Student: The target is a glycerophosphodiester phosphodiesterase from Gammaproteobacteria.

Target sequence: MAFNFHQAEKGIVLANSHRGYSSCRPENTFPAFEAARLAGTHCIEIDIHLTADNQLVVTHDHRVDRVSTGQGFVEQLTYPQLLEFDFGMKYHPDFAGTRIPLLADVLRWAVKNGMGLIVEAKQRRRHDEFVAAMVAMLRELPEAISHIQMLGFNHALINRVKAHIPELALQVVTLERYNNQLAGG

Starting minibinder: MSVLERMYKRVEENSDKLKRIADNLGEDEISFYLILPLDEEYAVPARGVFNPKTGEVEITNPQKVRRKDLR

Predicted structure:
Amino acid sequence: MAFNFHQAEKGIVLANSHRGYSSCRPENTFPAFEAARLAGTHCIEIDIHLTADNQLVVTHDHRVDRVSTGQGFVEQLTYPQLLEFDFGMKYHPDFAGTRIPLLADVLRWAVKNGMGLIVEAKQRRRHDEFVAAMVAMLRELPEAISHIQMLGFNHALINRVKAHIPELALQVVTLERYNNQLAGG
Amino acid sequence: MSVLERMYKRVEENSDKLKRIADNLGEDEISFYLILPLDEEYAVPARGVFNPKTGEVEITNPQKVRRKDLR
């Protein structure tokens, strides 16, 4: 029911899937998200971009070509244009008809299913519009705010969103890495 | 114990659960998020990747933060 990244303070290790269950489903799509949920993950890492008509959509690349039947940059396409593309067929014909998700719909899904979202902002341009779209969406869906941890290399951008939504959790991305091998097999 | 040693211990304590999820996903590795409390004022959130078959674990982005800022 309720999800909050703060629960990890109680010693709970939260398992994440990257772009959903992308080894067996088309990445960054509802089939992948649902498969990750059924596998028992607590969180799903997703990537977001702003469309030409200021809609927040879920996809990794700046272009749609690799994962869809379409061509072009997400920032140069409207959401109705993106809906004309198939985001599952290139992965496998069984997923034909899969459409690019709106971030708001993934948030509603996460709230309904008690899932966390690790949301990576990859936005390079139109930062004012991106901040406005994120803030408006989160104000319409206040129950979703505890389900989100927002991250990105552009720290100034994600902090602008947090300035309007102070309860939004952020993660700063760094290059620090520490490796070990656990004794228990 | 050091902060990193405490984090590795948390992953080890959760290793059976993480292995089951990795197996369900058909993956060799599973990503995770944890928060290590230090005291009443500070904690260290971190991310990582765990391979249950080899026992390899990588901790990334450990950052000491005030606990009030995790909200």

Tutor: All structures and effects on binding here are computed, not measured by experiment.

Student: Is predicted binding preserved, improved or reduced following I35N/R47Y in the binder?

Tutor: Preserved, so the starting design remains the reference. On the binder's first strand, Asn35 keeps contact with target Ala8 but loses Glu9. On its second, Tyr47 gives up target Ile118, still hydrogen-bonds to Gln149 and adds a bond to Gln171. These gains and losses may cancel.

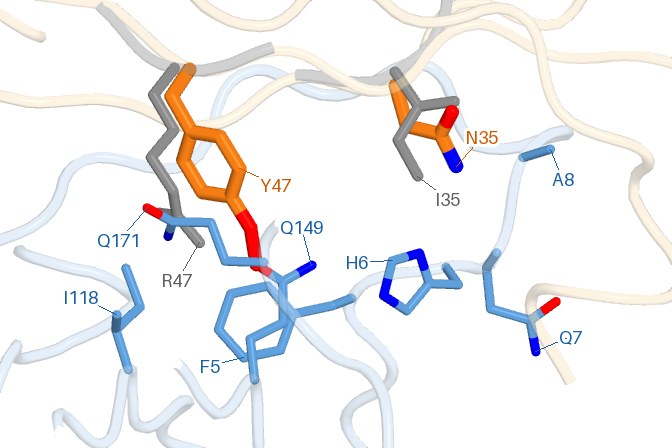
I35N/R47Y near target Ala8, Ile118, Gln149 and Gln171, with old side chains gray, new ones orange and target residues blue. Dashes in these pictures mark polar contacts in a single prediction; the text goes by what most predictions agree on, which may be fewer bonds.

Student: Is the I35H variant predicted to be a stronger binder?

Tutor: No, it should bind about as well, and the reference stays. Histidine likewise keeps target Ala8 and loses Glu9, suggesting that this position tolerates a polar side chain.

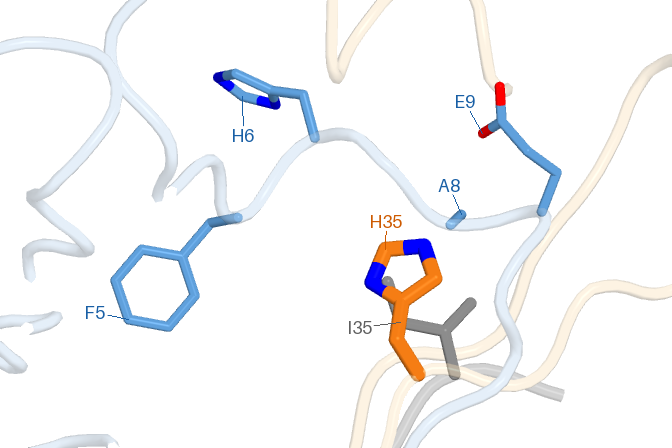
I35H with target Ala8 and Glu9.

Student: How does E13R/K17M affect the computed favourability of binding?

Tutor: It goes up, making this the new reference. Both substitutions lie in the binder's first helix, where position 13 has no steady target contact before or after. Met17 keeps lysine's contact with target His42 but loses its hydrogen bond to the Val13 backbone, which binder Asn14 now bonds to, along with Gly11. Methionine may suit this partly nonpolar patch by avoiding the burial of a charge, though neither substitution can be credited alone.

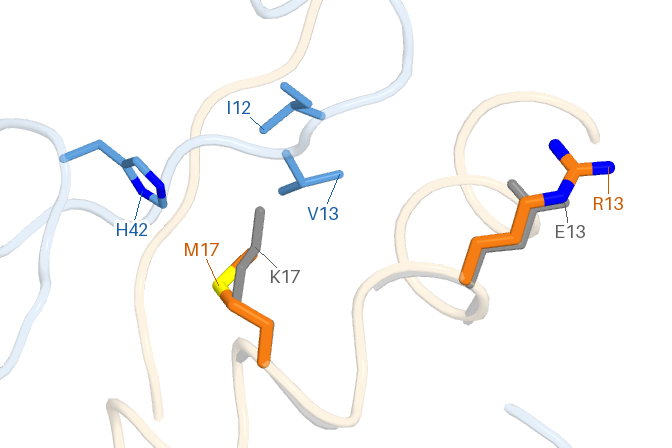
E13R/K17M with target Ile12, Val13 and His42.

Student: Say we engineer in I35L. Predicted gain, loss or no real change?

Tutor: No real change, so it is not kept. Leucine holds target Ala8 and trades Glu9 for Ile12, with which it also forms a backbone hydrogen bond. Binder Asn14 loses its new bonds, possibly offsetting that.

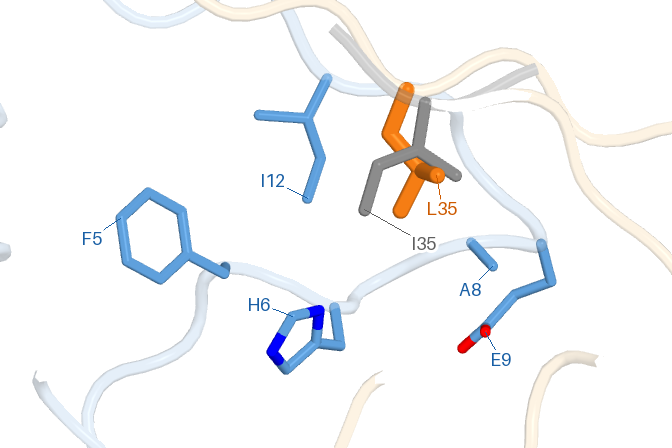
I35L with target Ala8, Glu9 and Ile12.

Student: Following P62G, is modelled binding preserved, improved or reduced?

Tutor: Reduced, and we keep proline. In the loop after the binder's third strand, Pro62 rests against target Tyr178, whereas glycine only grazes Val172 and Thr174. Removing the ring probably costs both nonpolar contact and loop rigidity.

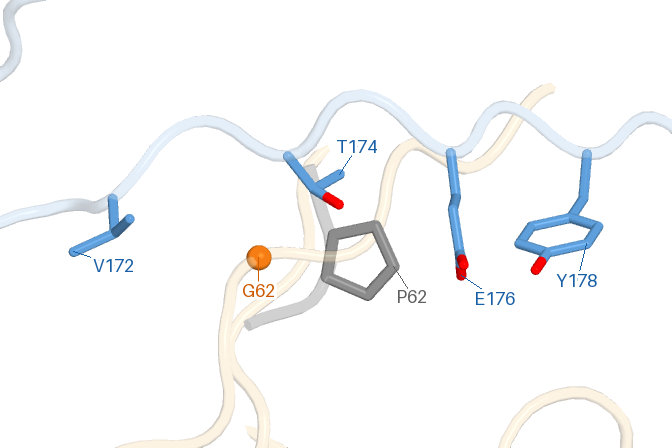
P62G with target Val172, Thr174 and Tyr178.

Student: Do the predictions make I30T/L34E a stronger binder?

Tutor: No, a weaker one, so the reference holds. On the binder's first strand, Thr30 nearly loses the contact isoleucine made with target Ala15. Glu34 still meets target Val13, but puts a charge where leucine offered hydrocarbon. Either could be a poor match for these nonpolar partners.

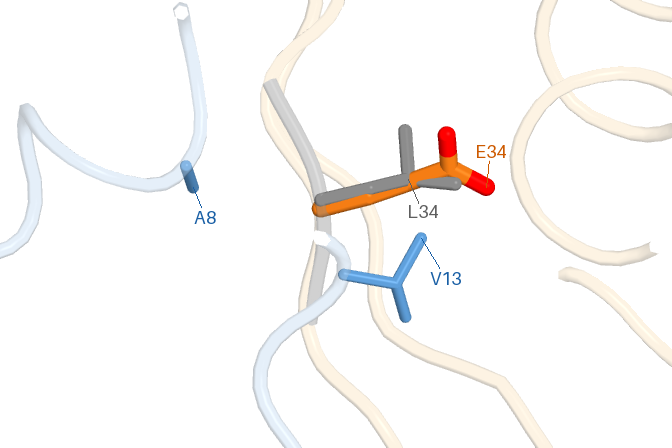
The L34E substitution with target Ala8 and Val13.

Student: What does E27S/P45F do to the predicted favourability of binding?

Tutor: It goes down, and the pair is dropped. Binder loop residue Glu27 touches target Tyr21 and hydrogen-bonds to Ser23, while the shorter serine holds neither. On the second strand, Phe45 reaches target Gln171, where proline had no steady contact. The whole binder also shifts, making the cause hard to assign.

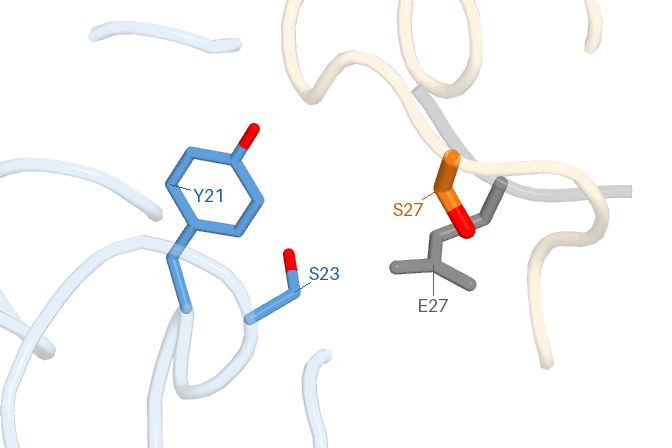
The E27S substitution with target Tyr21 and Ser23.

Student: Suppose we introduce E12M/E58Q. Should we expect a gain, a loss or no real change?

Tutor: A predicted loss, leaving the reference in place. On the binder's third strand, Glu58 forms a salt bridge with target Arg177 and a hydrogen bond with Asn179. Neutral glutamine loses both and only brushes Gln181. That seems the likelier cause, since helix position 12 merely goes from faint contact to nothing steady, but the substitutions are not separated.

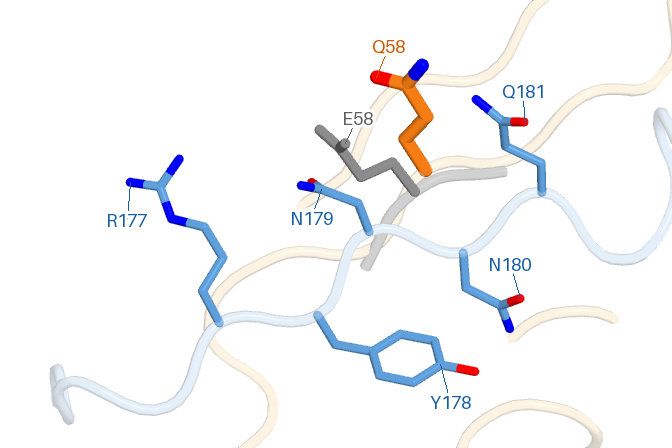
The E58Q substitution with target Arg177, Asn179 and Gln181.

Student: Does R71A preserve, improve or reduce computed binding?

Tutor: It preserves it, and the reference is unchanged. The binder's terminal arginine hydrogen-bonds with target His6 and Glu167, which alanine scarcely reaches. However, arginine also sits near the positive charge of target Lys162, so relieving that repulsion may compensate.

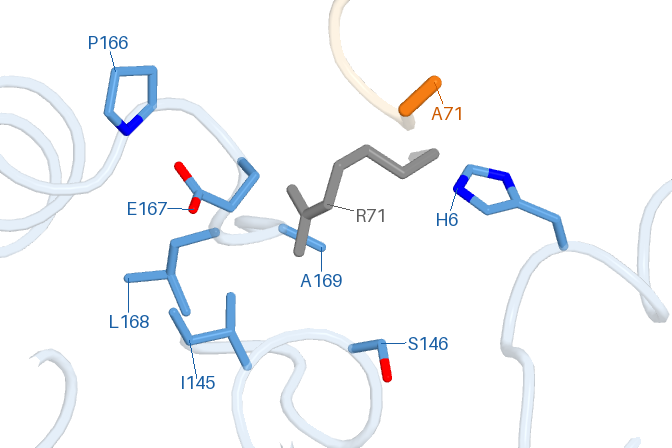
R71A with target His6 and Glu167.

Student: Is N61S expected to give a stronger binder?

Tutor: Yes, stronger in the prediction, and it joins the reference. Just past the binder's third strand, Ser61 keeps contact with target Val173 and hydrogen bonds to the backbones of Thr174 and Glu176. It loses asparagine's bonds to Val172 and the Thr174 side chain. A smaller polar residue may fit more easily here, although the contacts alone do not explain the gain.

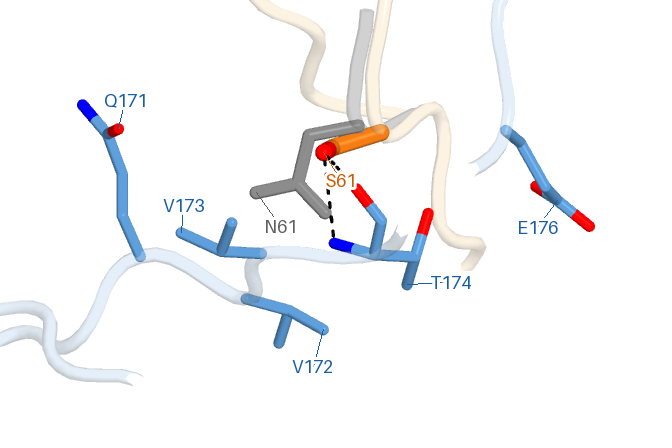
N61S with target Val172, Val173, Thr174 and Glu176.

Student: How does the modelled favourability of binding respond to E56H/L70Q?

Tutor: It falls sharply, so neither is carried forward. On the binder's third strand, His56 gains a hydrogen bond to target Asn179, where glutamate only skimmed Asn180 and Gln181. In the binder's tail, Gln70 loses the backbone bond that Leu70 made to target His6. These changes do not readily explain so large a drop.

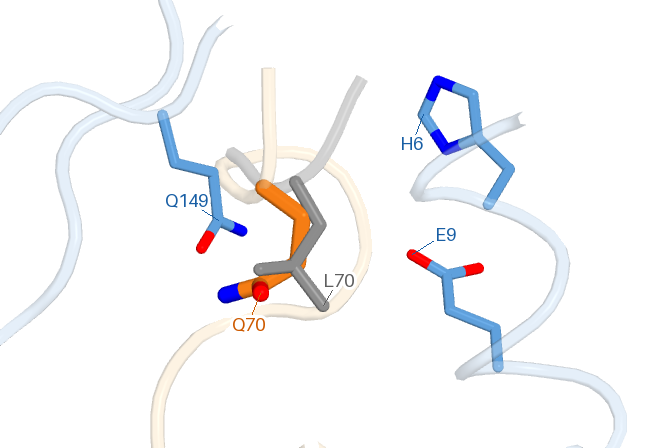
The L70Q substitution with target His6 and Glu9.

Student: Say we build in L34W. Gain, loss or no real change in predicted binding?

Tutor: Loss, so leucine stays. Tryptophan keeps target Val13 and also reaches Gly11, while the hydrogen bonds from binder Arg10 and Asn14 rearrange or disappear. The large ring may crowd its neighbours. Together with the glutamate round, this suggests a preference for a medium-sized nonpolar side chain.

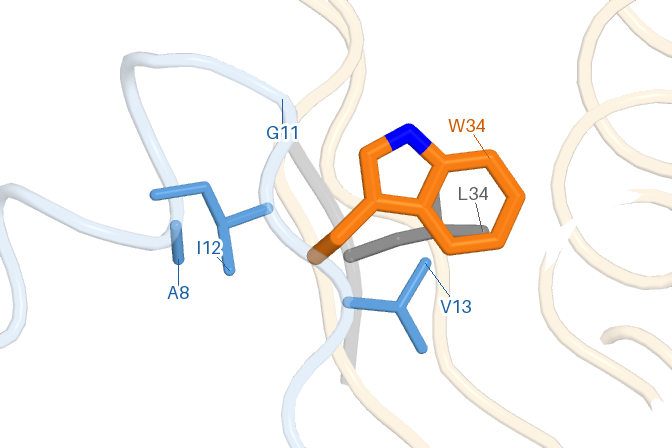
L34W with target Gly11 and Val13.

Student: Is binding predicted to be preserved, improved or reduced with N14D/N24Q?

Tutor: Reduced, and the reference stands. In the binder's first helix, Asp14 retains the hydrogen bond to target Val13 but loses Gly11, perhaps because aspartate cannot donate to a backbone carbonyl. Gln24 still touches target Ala39 but loses its bonds to Ala39 and Tyr21. Either substitution could contribute.

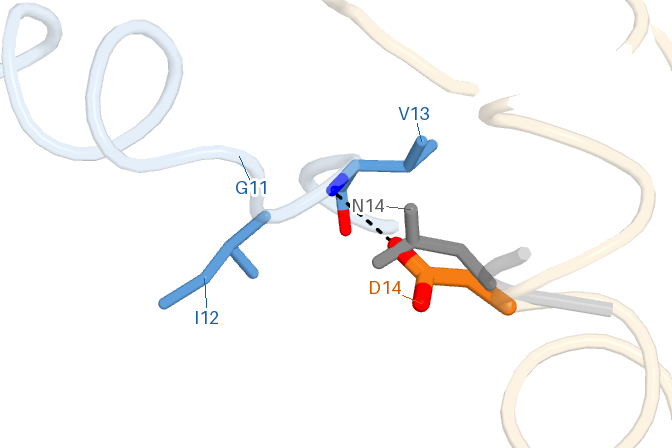
The N14D substitution with target Gly11 and Val13.

Student: Does Y33H come out as a stronger binder?

Tutor: No, it is predicted to be weaker and is set aside. From the binder's first strand, Tyr33 contacts target Phe5, Leu14, Gln149 and Gln171, and hydrogen-bonds to Gln149. Histidine keeps only the Phe5 contact and the backbone pairing with Leu14. It is probably too short to span this site.

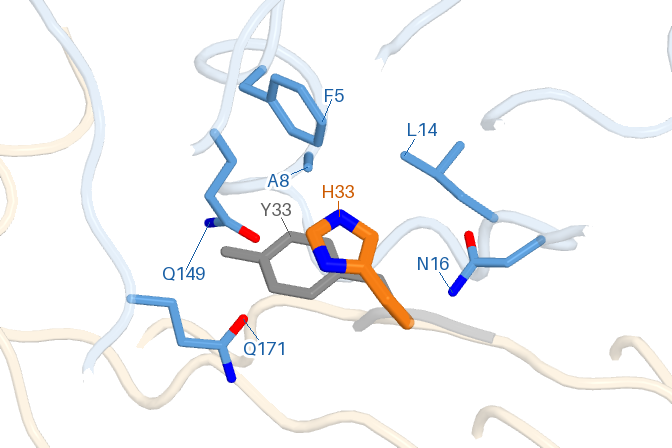
Y33H with target Phe5, Leu14, Gln149 and Gln171.

Student: How is the computed favourability of binding affected by R10L?

Tutor: It goes up, and this becomes the reference. In the binder's first helix, Leu10 gives up arginine's hydrogen bond to the target Ala8 backbone, keeps Gly11 and gains Val13. Binder Met17 now also meets that valine, so better nonpolar coverage plausibly explains the gain. Binder Asn14 loses its hydrogen bonds here too, suggesting they are dispensable.

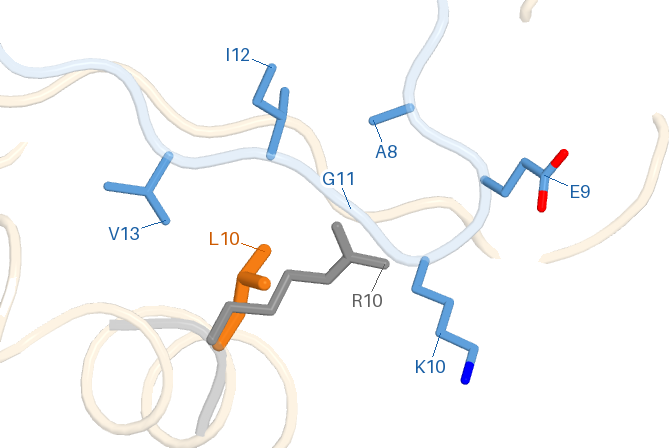
R10L with target Ala8, Gly11 and Val13.

Student: Which design is best overall?

Tutor: The one carrying R10L/E13R/K17M/N61S. It is predicted to bind far better than the start, with a confidently modelled interface.

Its sequence: MSVLERMYKLVERNSDMLKRIADNLGEDEISFYLILPLDEEYAVPARGVFNPKTGEVEITSPQKVRRKDLR

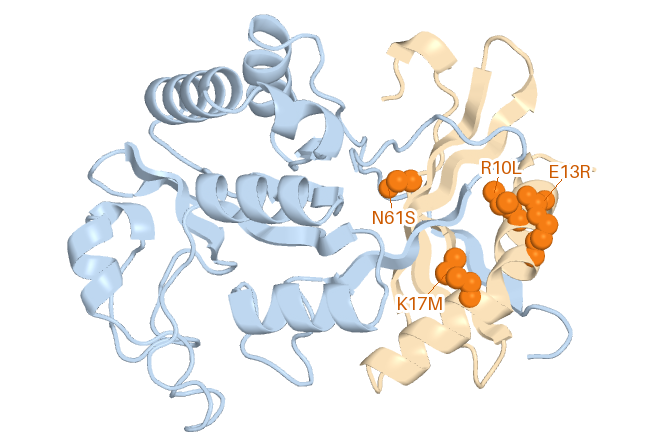
The final complex, with the target pale blue, the binder pale orange and side chains that differ from the start as orange spheres.

Student: What does this target want from a binder?

Tutor: The predictions favour backbone pairing along target Ile12 to Asn16 and Glu176 to Leu182, supported by well-fitted side chains. Target Val13 and Ala15 are best covered by nonpolar binder residues: Leu10, Met17, Leu18, Ile21, Ile30, Phe32 and Leu34. Binder position 33 favours a long aromatic with a polar tip that reaches target Gln149.

Along the other stretch, the models favour an acid at binder position 58 for target Arg177, a small polar residue at 61, and proline at 62 against target Tyr178. Binder Asn24 and Glu27 also look worth keeping for their hydrogen bonds, though the evidence for them and for Glu58 comes from paired substitutions. Binder positions 35 and 71 appear tolerant.

The predictions argue against bulk, and probably charge, at binder position 34, a shorter ring at 33, glycine at 62, and especially the E56H/L70Q combination.